Substitutions in an antibody Fv against Leptonema illini Prp

The starting design was an antibody Fv modelled against the ribosomal processing cysteine protease Prp from Leptonema illini, with its heavy CDR3 and light CDR2 lying across a helix and a neighbouring strand of the target. All structures and changes in binding described here came from computational assessment of predicted interfaces, and none was measured.

Target sequence: MIEISLRSDSEGRLTELQATGHAGLAVKGNDILCAAVSALLENLAAGLSEVVKAAEVRRDGDELRILIRPEAATELLCGTTLLTLKRLQSQHPDRIRITIQPELS

Starting design: VH: EVQLVESGGGLVQPGGSLRLSCAASGFTFSSSILHWVRQAPGKGLEWVASIDTKDGDTYYADSVKGRFTISADTSKNTAYLQMNSLRAEDTAVYYCARETRLPGFFPYVYYWGQGTLVTVSS VL: DIQMTQSPSSLSASVGDRVTITCRASQSDSDDFAWYQQKPGKAPKLLIYSATILISGVPSRFSGSRSGTDFTLTISSLQPEDFATYYCQQTSGGRLTFGQGTKVEIK

Here is the predicted structure of the unmutated complex.
Amino acid sequence: MIEISLRSDSEGRLTELQATGHAGLAVKGNDILCAAVSALLENLAAGLSEVVKAAEVRRDGDELRILIRPEAATELLCGTTLLTLKRLQSQHPDRIRITIQPELS
Amino acid sequence: EVQLVESGGGLVQPGGSLRLSCAASGFTFSSSILHWVRQAPGKGLEWVASIDTKDGDTYYADSVKGRFTISADTSKNTAYLQMNSLRAEDTAVYYCARETRLPGFFPYVYYWGQGTLVTVSS
Amino acid sequence: DIQMTQSPSSLSASVGDRVTITCRASQSDSDDFAWYQQKPGKAPKLLIYSATILISGVPSRFSGSRSGTDFTLTISSLQPEDFATYYCQQTSGGRLTFGQGTKVEIK
């Protein structure tokens, strides 16, 4: 099970992405879905932290966590990635779980 | 924290008028989408009206079009529902709710007020 | 204008039962669809957004799915706190459309 947990601020902008179970060790498996999800997440992490320079990336075991300082560029990168992840989830509902925590009232 | 607080409900006679307020805080009101949703006693949820505060665009359910007016005052962070020509079937709890969007274009309505009761009765 | 047909209107179930609630939209080409839980005297609580995305803190026994214009809420093993009324909702053109509701009662 690939688990993707999202947090958003009061404006609906993404402030955190946490992912587990997506570690695509290509050497160990022919799991095309894990590889696709890992590539999307690594691309997002690099785009946010190294190109936009508005995120901190933390890795611990098979857990990826991206802490995001939201701005127009981060929202654009997150939007394209989340759209694609949602489409993969729709094709593989037994393999991908997505949760969202909006800012509490 | 996002908060929505409705007020202005009460007892009113058929044909009367009432204005509901939704005081908002904890988000950028001037670029928000707000909804009024009502629930008659023992009945389901019914969408009433929406406003996009950025563009001023408004939308109404057919059951209230021409009688109700949604508006917003961005200087007071408050949305309003002006209800005219009230009927017994308008009796309901009226909720203010805020629509938000996660990046990727899927809106959601997560934030709701506590509701305000409008009773239309002789 | 979207028409929503939610079924069933009510059901009786025991703790541990698998519960399925369905909404059929008259049209939809997106996952702009939500499920709400409502208990008496309280505002609706969003459970599932974008047809399948779970709100954090909602138990994993809740899930949403889509097949064409049919949208389904499933509770895999009903718990005592799940006895409530459930609504589906779709957004189109600045409008919201709610299903009629499904009251889940203890058997």
């Amino acid at each position: 099970m690939i688990e993707i947990s999202l947090r958003s601020d009061s404006e609906g902008r993404l402030t955190e992405l946490q992912a587990t179970g997506h570690a695509g060790l290509a050497v160990k498996g022919n799991d095309i879905l894990c590889a696709a999800v890992s590539a999307l997440l690594e691309n997002l992490a690099a785009g946010l932290s190294e190109v936009v320079k508005a995120a901190e990336v933390r890795r611990d075991g098979d857990e990826l966590r991206i802490l995001i300082r939201p701005e127009a560029a981060t929202e654009l990168l997150c939007g394209t990635t989340l759209l694609t992840l949602k489409r993969l989830q729709s094709q593989h509902p037994d393999r991908i779980r997505i949760t969202i925590q909006p800012e509490l009232s | 924290e996002v908060q929505l607080v409705e007020s202005g409900g009460g007892l009113v006679q058929p044909g009367g008028s009432l204005r509901l307020s939704c005081a908002a805080s904890g988000f950028t009101f001037s670029s928000s989408i707000l909804h009024w949703v009502r629930q008659a006693p023992g009945k389901g949820l019914e969408w009433v009206a929406s406003i996009d505060t950025k563009d001023g665009d408004t939308y109404y359910a057919d059951s209230v079009k021409g009688r109700f007016t949604i508006s917003a005052d961005t200087s007071k962070n408050t949305a309003y529902l002006q209800m005219n020509s009230l009927r017994a079937e308008d009796t309901a709890v009226y909720y203010c709710a805020r629509e938000t969007r996660l990046p990727g274009f899927f809106p959601y309505v997560y934030y709701w007020g506590q509701g305000t009761l409008v009773t239309v009765s002789s | 204008d979207i028409q929503m047909t939610q079924s069933p209107s009510s059901l009786s179930a025991s703790v541990g039962d698998r519960v399925t609630i369905t909404c059929r939209a008259s049209q939809s080409d997106s996952d702009d669809f939500a499920w709400y839980q409502q208990k008496p005297g309280k505002a609706p609580k969003l459970l599932i957004y974008s047809a399948t995305i779970l709100i954090s803190g909602v138990p994993s026994r809740f899930s949403g799915s889509r097949s064409g214009t049919d949208f389904t809420l499933t509770i895999s093993s009903l718990q005592p706190e799940d006895f409530a009324t459930y609504y589906c909702q779709q957004t189109s053109g600045g409008r919201l459309t709610f299903g009629q509701g499904t009251k889940v009662e203890i058997k």

Numbering is sequential along each chain, without an antibody numbering scheme. Binder residues are labelled heavy or light, and all others belong to the target.

Heavy Pro103 and heavy Phe106 rested on the helix running through Glu75, Leu82 and Lys86, and light Asp31 formed a salt bridge with Lys86. Light Leu54 and light Ser56 paired their backbones with the strand at Ile98 and Ile100, while heavy Tyr108, heavy Tyr110 and light Ile55 gathered around Pro102. Heavy CDR1 and heavy Arg98 held the loop containing Ser10 and Glu11. This design was the initial running best.

The first design tried was heavy R98I + Y110D. The arginine had made a salt bridge with Glu11 and a hydrogen bond to the Ser10 backbone, and the tyrosine had lain against Pro102. The pair ranked far lower than the running best, and the complex could not be modelled reliably. Losing a charge pair and putting a carboxylate beside proline were both plausible costs, but their effects could not be separated.

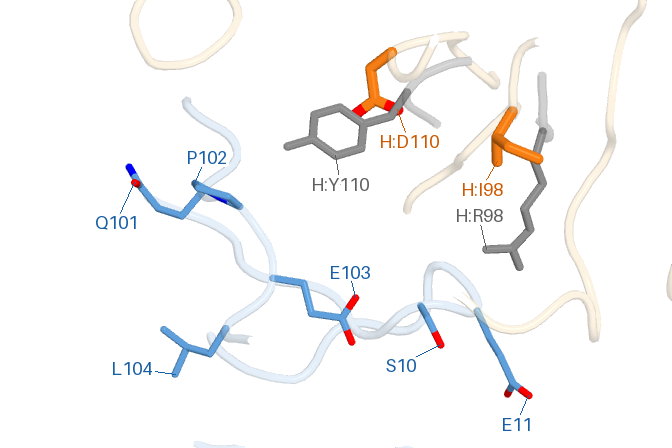
Heavy R98I + Y110D near Ser10, Glu11 and Pro102, with old side chains in gray, new ones in orange and target residues in blue. In every panel, a dashed line is a polar contact in that particular model; the text goes by what most predictions agree on, which may be fewer bonds.

Light S50T added a methyl group to a serine that had a backbone hydrogen bond with Lys86. It was predicted to be neutral and was not kept. Threonine made the same bond, and although some heavy CDR3 contacts shifted, an interaction through the backbone probably depended little on so small a change.

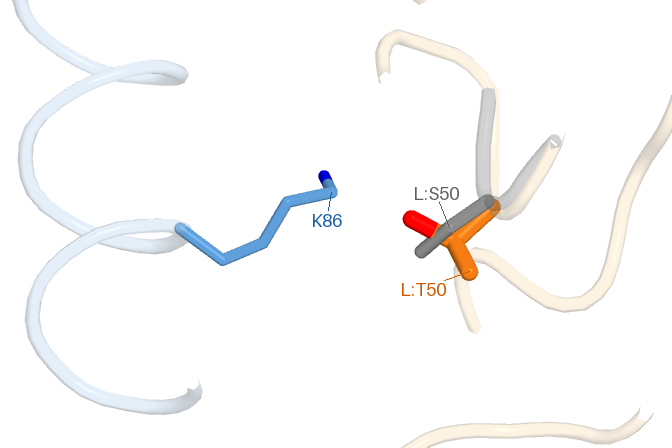
Light S50T beside target Lys86.

In light D31Q + S56I, the aspartate had paired with Lys86, while the serine had bonded to the Ile100 backbone and touched Gln101. Predicted affinity decreased. Light Ile56 preserved the backbone bond and packed against both Ile100 and Gln101, but light Gln31 found no lasting partner. The lost salt bridge was the likelier cause, though neither substitution was tried alone.

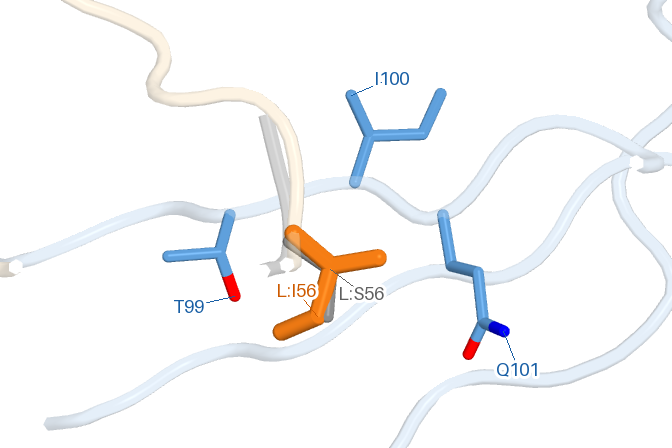
Light S56I beside Thr99, Ile100 and Gln101.

Light T52I + I55W replaced a threonine hydrogen-bonded to Lys86 and Gln89 and an isoleucine resting on Pro102. The combination was predicted to be strongly deleterious, and it gave no dependable binding pose. Isoleucine has no hydroxyl to make the threonine's bonds, and tryptophan may have crowded the space around Pro102. Either could have unsettled light CDR2.

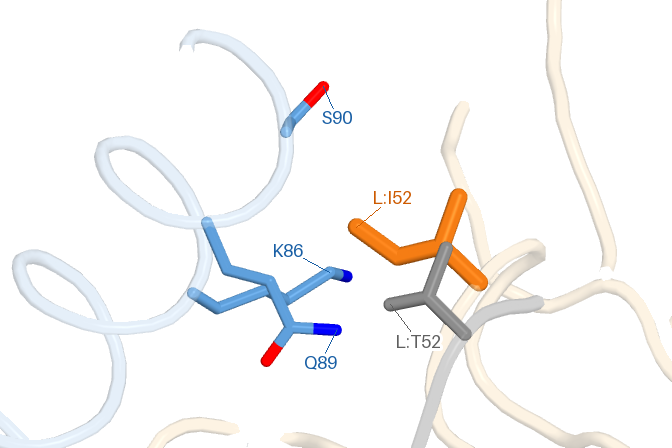
Light T52I near Lys86, Gln89 and Ser90.

Heavy Y110A + light T52S shortened the tyrosine on Pro102 and the threonine bonded to Lys86 and Gln89. This design ranked lower. Light Ser52 kept both hydrogen bonds, whereas heavy Ala110 only grazed Pro102, and the start of the heavy chain lost contact with Ser10 and Ser105. That pattern suggested the missing aromatic ring as the main cost.

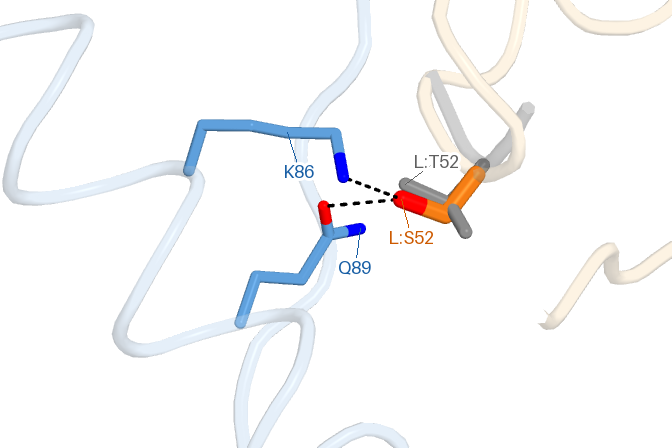
Light T52S with target Lys86 and Gln89.

Heavy T28I changed a threonine that had hydrogen-bonded to Glu11 through both backbone and side chain. Predicted affinity stayed about the same, so the starting design remained the running best. Isoleucine retained the backbone bond and lay against Glu11, apparently trading a polar contact for packing of similar value.

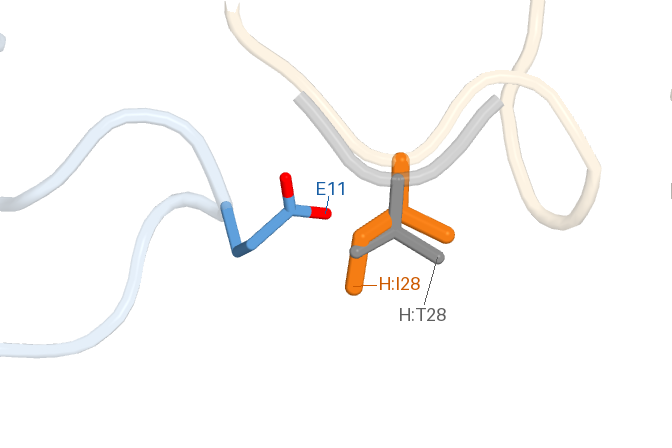
Heavy T28I beside target Glu11.

Heavy T28I + T53I + F105L combined that substitution at Glu11 with changes to a CDR2 threonine and a CDR3 phenylalanine, neither in steady contact with the target. The design ranked higher and became the running best, carrying all three forward. Heavy Ile28 behaved as before, heavy Ile53 made no consistent contact, and heavy Leu105 packed against Leu82 and Lys86. Heavy Pro103 also reached Gly79, and light Asp31 bonded to Ser90.

Since heavy T28I alone had been neutral, a better fit of leucine against the helix was a reasonable inference. It remained uncertain, because the leucine was never isolated and heavy Phe105 had reached the same residues in some earlier designs without a gain.

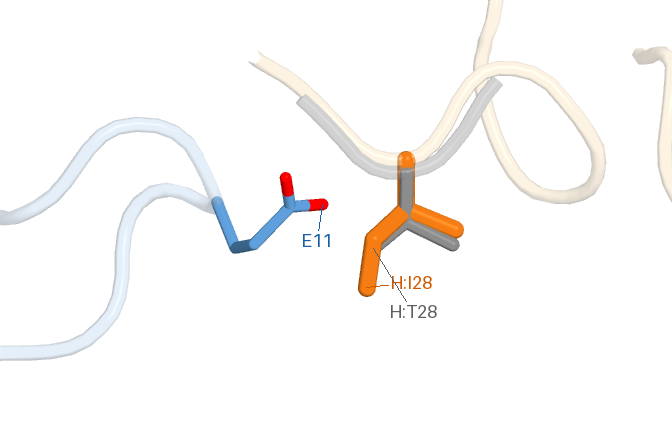
Heavy T28I, from the triple substitution, next to Glu11.

Next came heavy F27Y + light S50V + light I53T. In the running best, the phenylalanine had only brushed Ser10 and Glu11, the serine had lightly touched Lys86, and the isoleucine had packed against Lys86, Ile98 and Ile100. Predicted affinity decreased sharply, and no pose could be assigned with confidence. A smaller, polar residue at light 53 may have weakened the hydrophobic contact between helix and strand, although the other substitutions could have contributed.

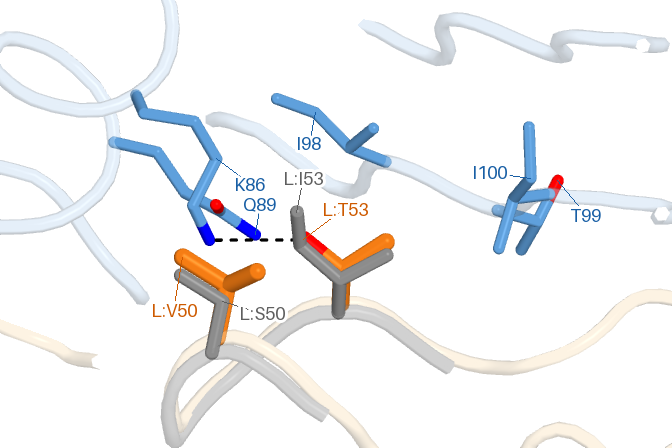
Light S50V + I53T near Lys86, Gln89, Ile98 and Ile100.

Heavy R98D + light D31I altered the arginine that held Ser10 and Glu11 and the aspartate that held Lys86 and Ser90. The result ranked far lower, with an interface too uncertain to describe. Neither salt bridge could form with these side chains, and an aspartate near Glu11 would be expected to add repulsion.

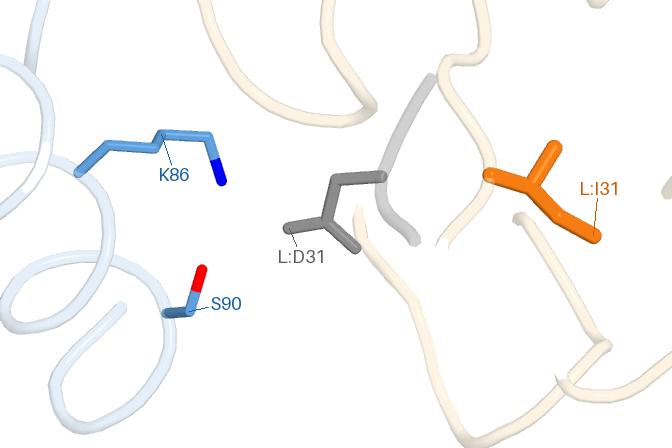
Light D31I laid onto the earlier design's pose, beside Lys86 and Ser90.

Heavy P103N replaced the proline seated against Glu75, Cys78, Gly79 and Leu82. The substitution was predicted to be beneficial and joined the running best. Asparagine made a backbone-to-backbone hydrogen bond with Gly12, bonded to the backbones of Leu14 and Glu75, and still touched Glu75 and Leu82. Nearby, heavy Leu105 moved onto Gly79 and Leu83. Proline lacks a backbone NH and restricts loop shape, so its removal probably helped the loop pair with Gly12.

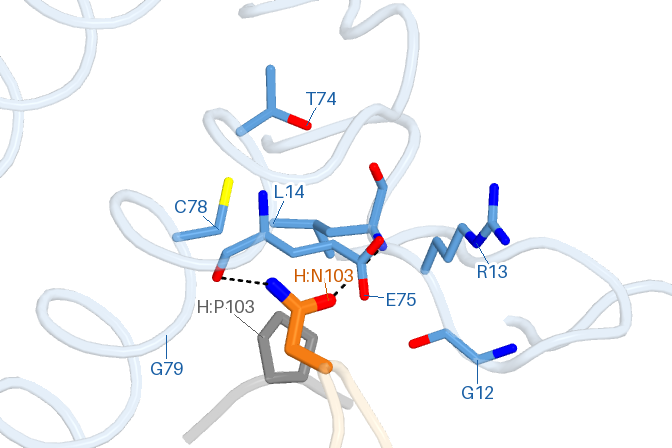
Heavy P103N among Gly12, Leu14, Glu75, Cys78 and Gly79.

Heavy Y110I exchanged the ring on Pro102 for a branched aliphatic side chain. Predicted affinity decreased. Isoleucine still touched Pro102, but heavy Val2 lost Ser10 and the contacts of heavy Asn103 rearranged. This single substitution suggested that hydrophobic contact alone was insufficient here, and that the broad face of tyrosine suited the proline better.

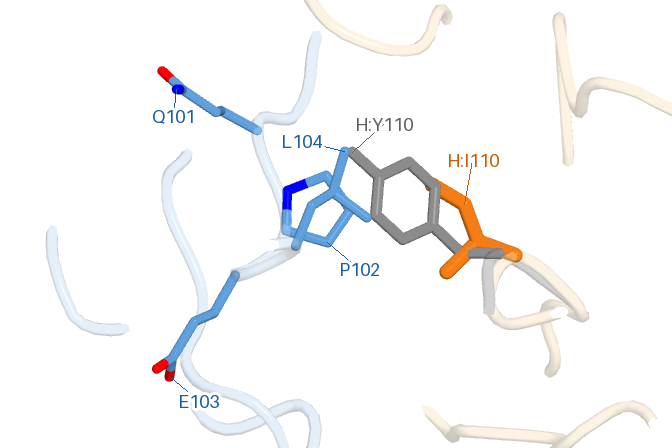
Heavy Y110I beside Gln101, Pro102, Glu103 and Leu104.

Heavy R101T + N103V + Y110K changed an arginine at the fringe of Glu11 and Gly12, the asparagine bonded to Gly12, Leu14 and Glu75, and the tyrosine on Pro102. Together they were predicted to be deleterious. Heavy Thr101 stayed marginal, and heavy Lys110 still reached Pro102. Heavy Val103 kept the Gly12 bond but otherwise touched only Gly79. Sparser contact with the helix and loss of the tyrosine ring were both likely contributors.

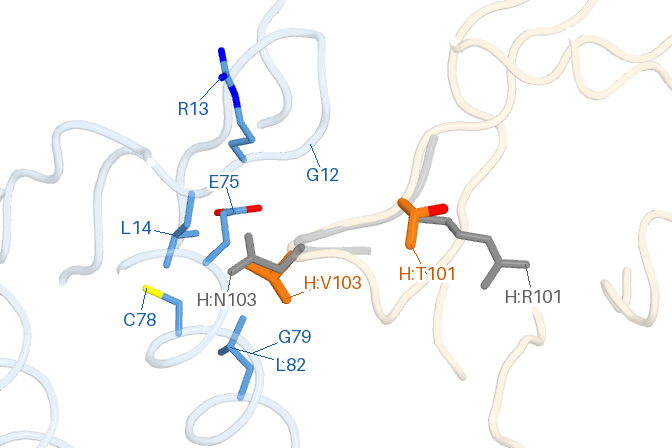
Heavy R101T + N103V near Gly12, Leu14, Glu75, Gly79 and Leu82.

Heavy N103L + light F33L replaced the same asparagine, along with a light CDR1 phenylalanine that had no regular contact with the target. Predicted affinity increased, and both substitutions entered the running best. Heavy Leu103 kept the Gly12 backbone bond and packed against Glu75, Cys78, Gly79 and Leu82, while light Leu33 stayed out of contact. Elsewhere heavy Thr100 reached Glu11, and light Thr52 and light Ile53 let go of Lys86. Leucine seemed to combine the packing of proline with the backbone bond seen for asparagine, although an indirect effect of light F33L could not be excluded.

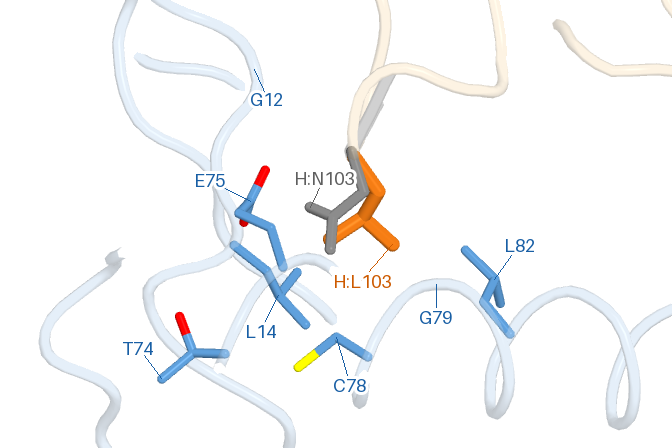
Heavy N103L among Gly12, Glu75, Cys78, Gly79 and Leu82.

Heavy T100S + L102F changed the threonine touching Glu11 and the leucine touching Ile100. The design ranked lower. Heavy Ser100 lost hold of Glu11, while heavy Phe102 spread across Leu6, Ser8, Leu14, Leu82 and Ile100. The wider contact did not explain the result; the ring may have fitted with strain, or the threonine contact may have mattered more.

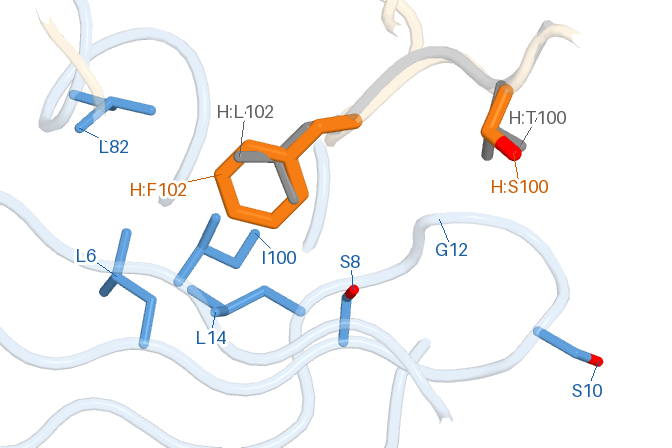
Heavy T100S + L102F near Leu6, Ser8, Leu14, Leu82 and Ile100.

Light I55L swapped the isoleucine on Pro102 for its isomer. It ranked about level with the running best and was not carried forward. Leucine touched Ile100 as well as Pro102, and light Ser56 gained a hydrogen bond to Gln101. The site apparently accepted either aliphatic shape, with no clear return from the added contacts.

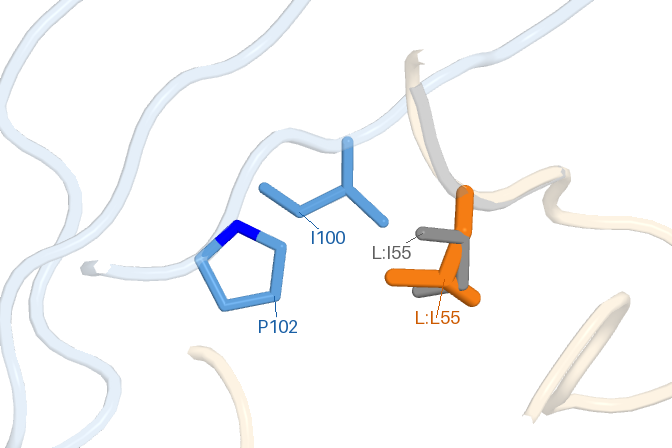
Light I55L beside Ile100 and Pro102.

The best design overall was the one produced by heavy N103L + light F33L. Relative to the start it carried heavy T28I + T53I + P103L + F105L and light F33L. It ranked far higher than the starting design, and its interface was predicted with confidence.

Final design: VH: EVQLVESGGGLVQPGGSLRLSCAASGFIFSSSILHWVRQAPGKGLEWVASIDIKDGDTYYADSVKGRFTISADTSKNTAYLQMNSLRAEDTAVYYCARETRLLGLFPYVYYWGQGTLVTVSS VL: DIQMTQSPSSLSASVGDRVTITCRASQSDSDDLAWYQQKPGKAPKLLIYSATILISGVPSRFSGSRSGTDFTLTISSLQPEDFATYYCQQTSGGRLTFGQGTKVEIK

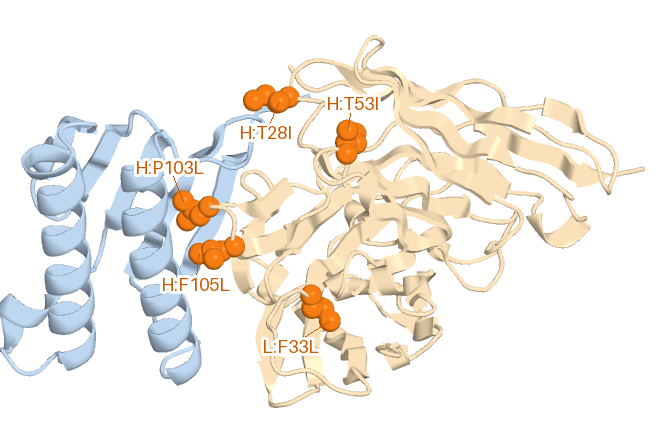
The final complex, with the target in pale blue, the binder in pale orange and side chains that differ from the start as orange spheres.

Against this target, the predictions favored a heavy CDR3 that laid aliphatic side chains along the helix from Glu75 to Leu83. Heavy 103 did best with a backbone free to bond to Gly12 and a side chain that reached the helix: asparagine improved on proline, and the best design had leucine. Leucine also occupied heavy 102 and 105, though the separate contributions of these leucines, heavy Ile53 and light Leu33 were unresolved. Tyrosine was preferred at heavy 110, facing Pro102. Every improved design retained heavy Arg98 opposite Glu11, light Asp31 opposite Lys86, a hydroxyl at light 52, aliphatic residues at light 53 and 55, and the backbone pairing of light 54 and 56 with the target strand.

The predictions argued most directly against replacing heavy Tyr110. On the evidence of combined substitutions, they also disfavored removing either salt bridge, reversing the polarity of light 52 or 53, and placing large aromatics at light 55 or heavy 102. Added contacts alone were a poor guide to higher predicted affinity.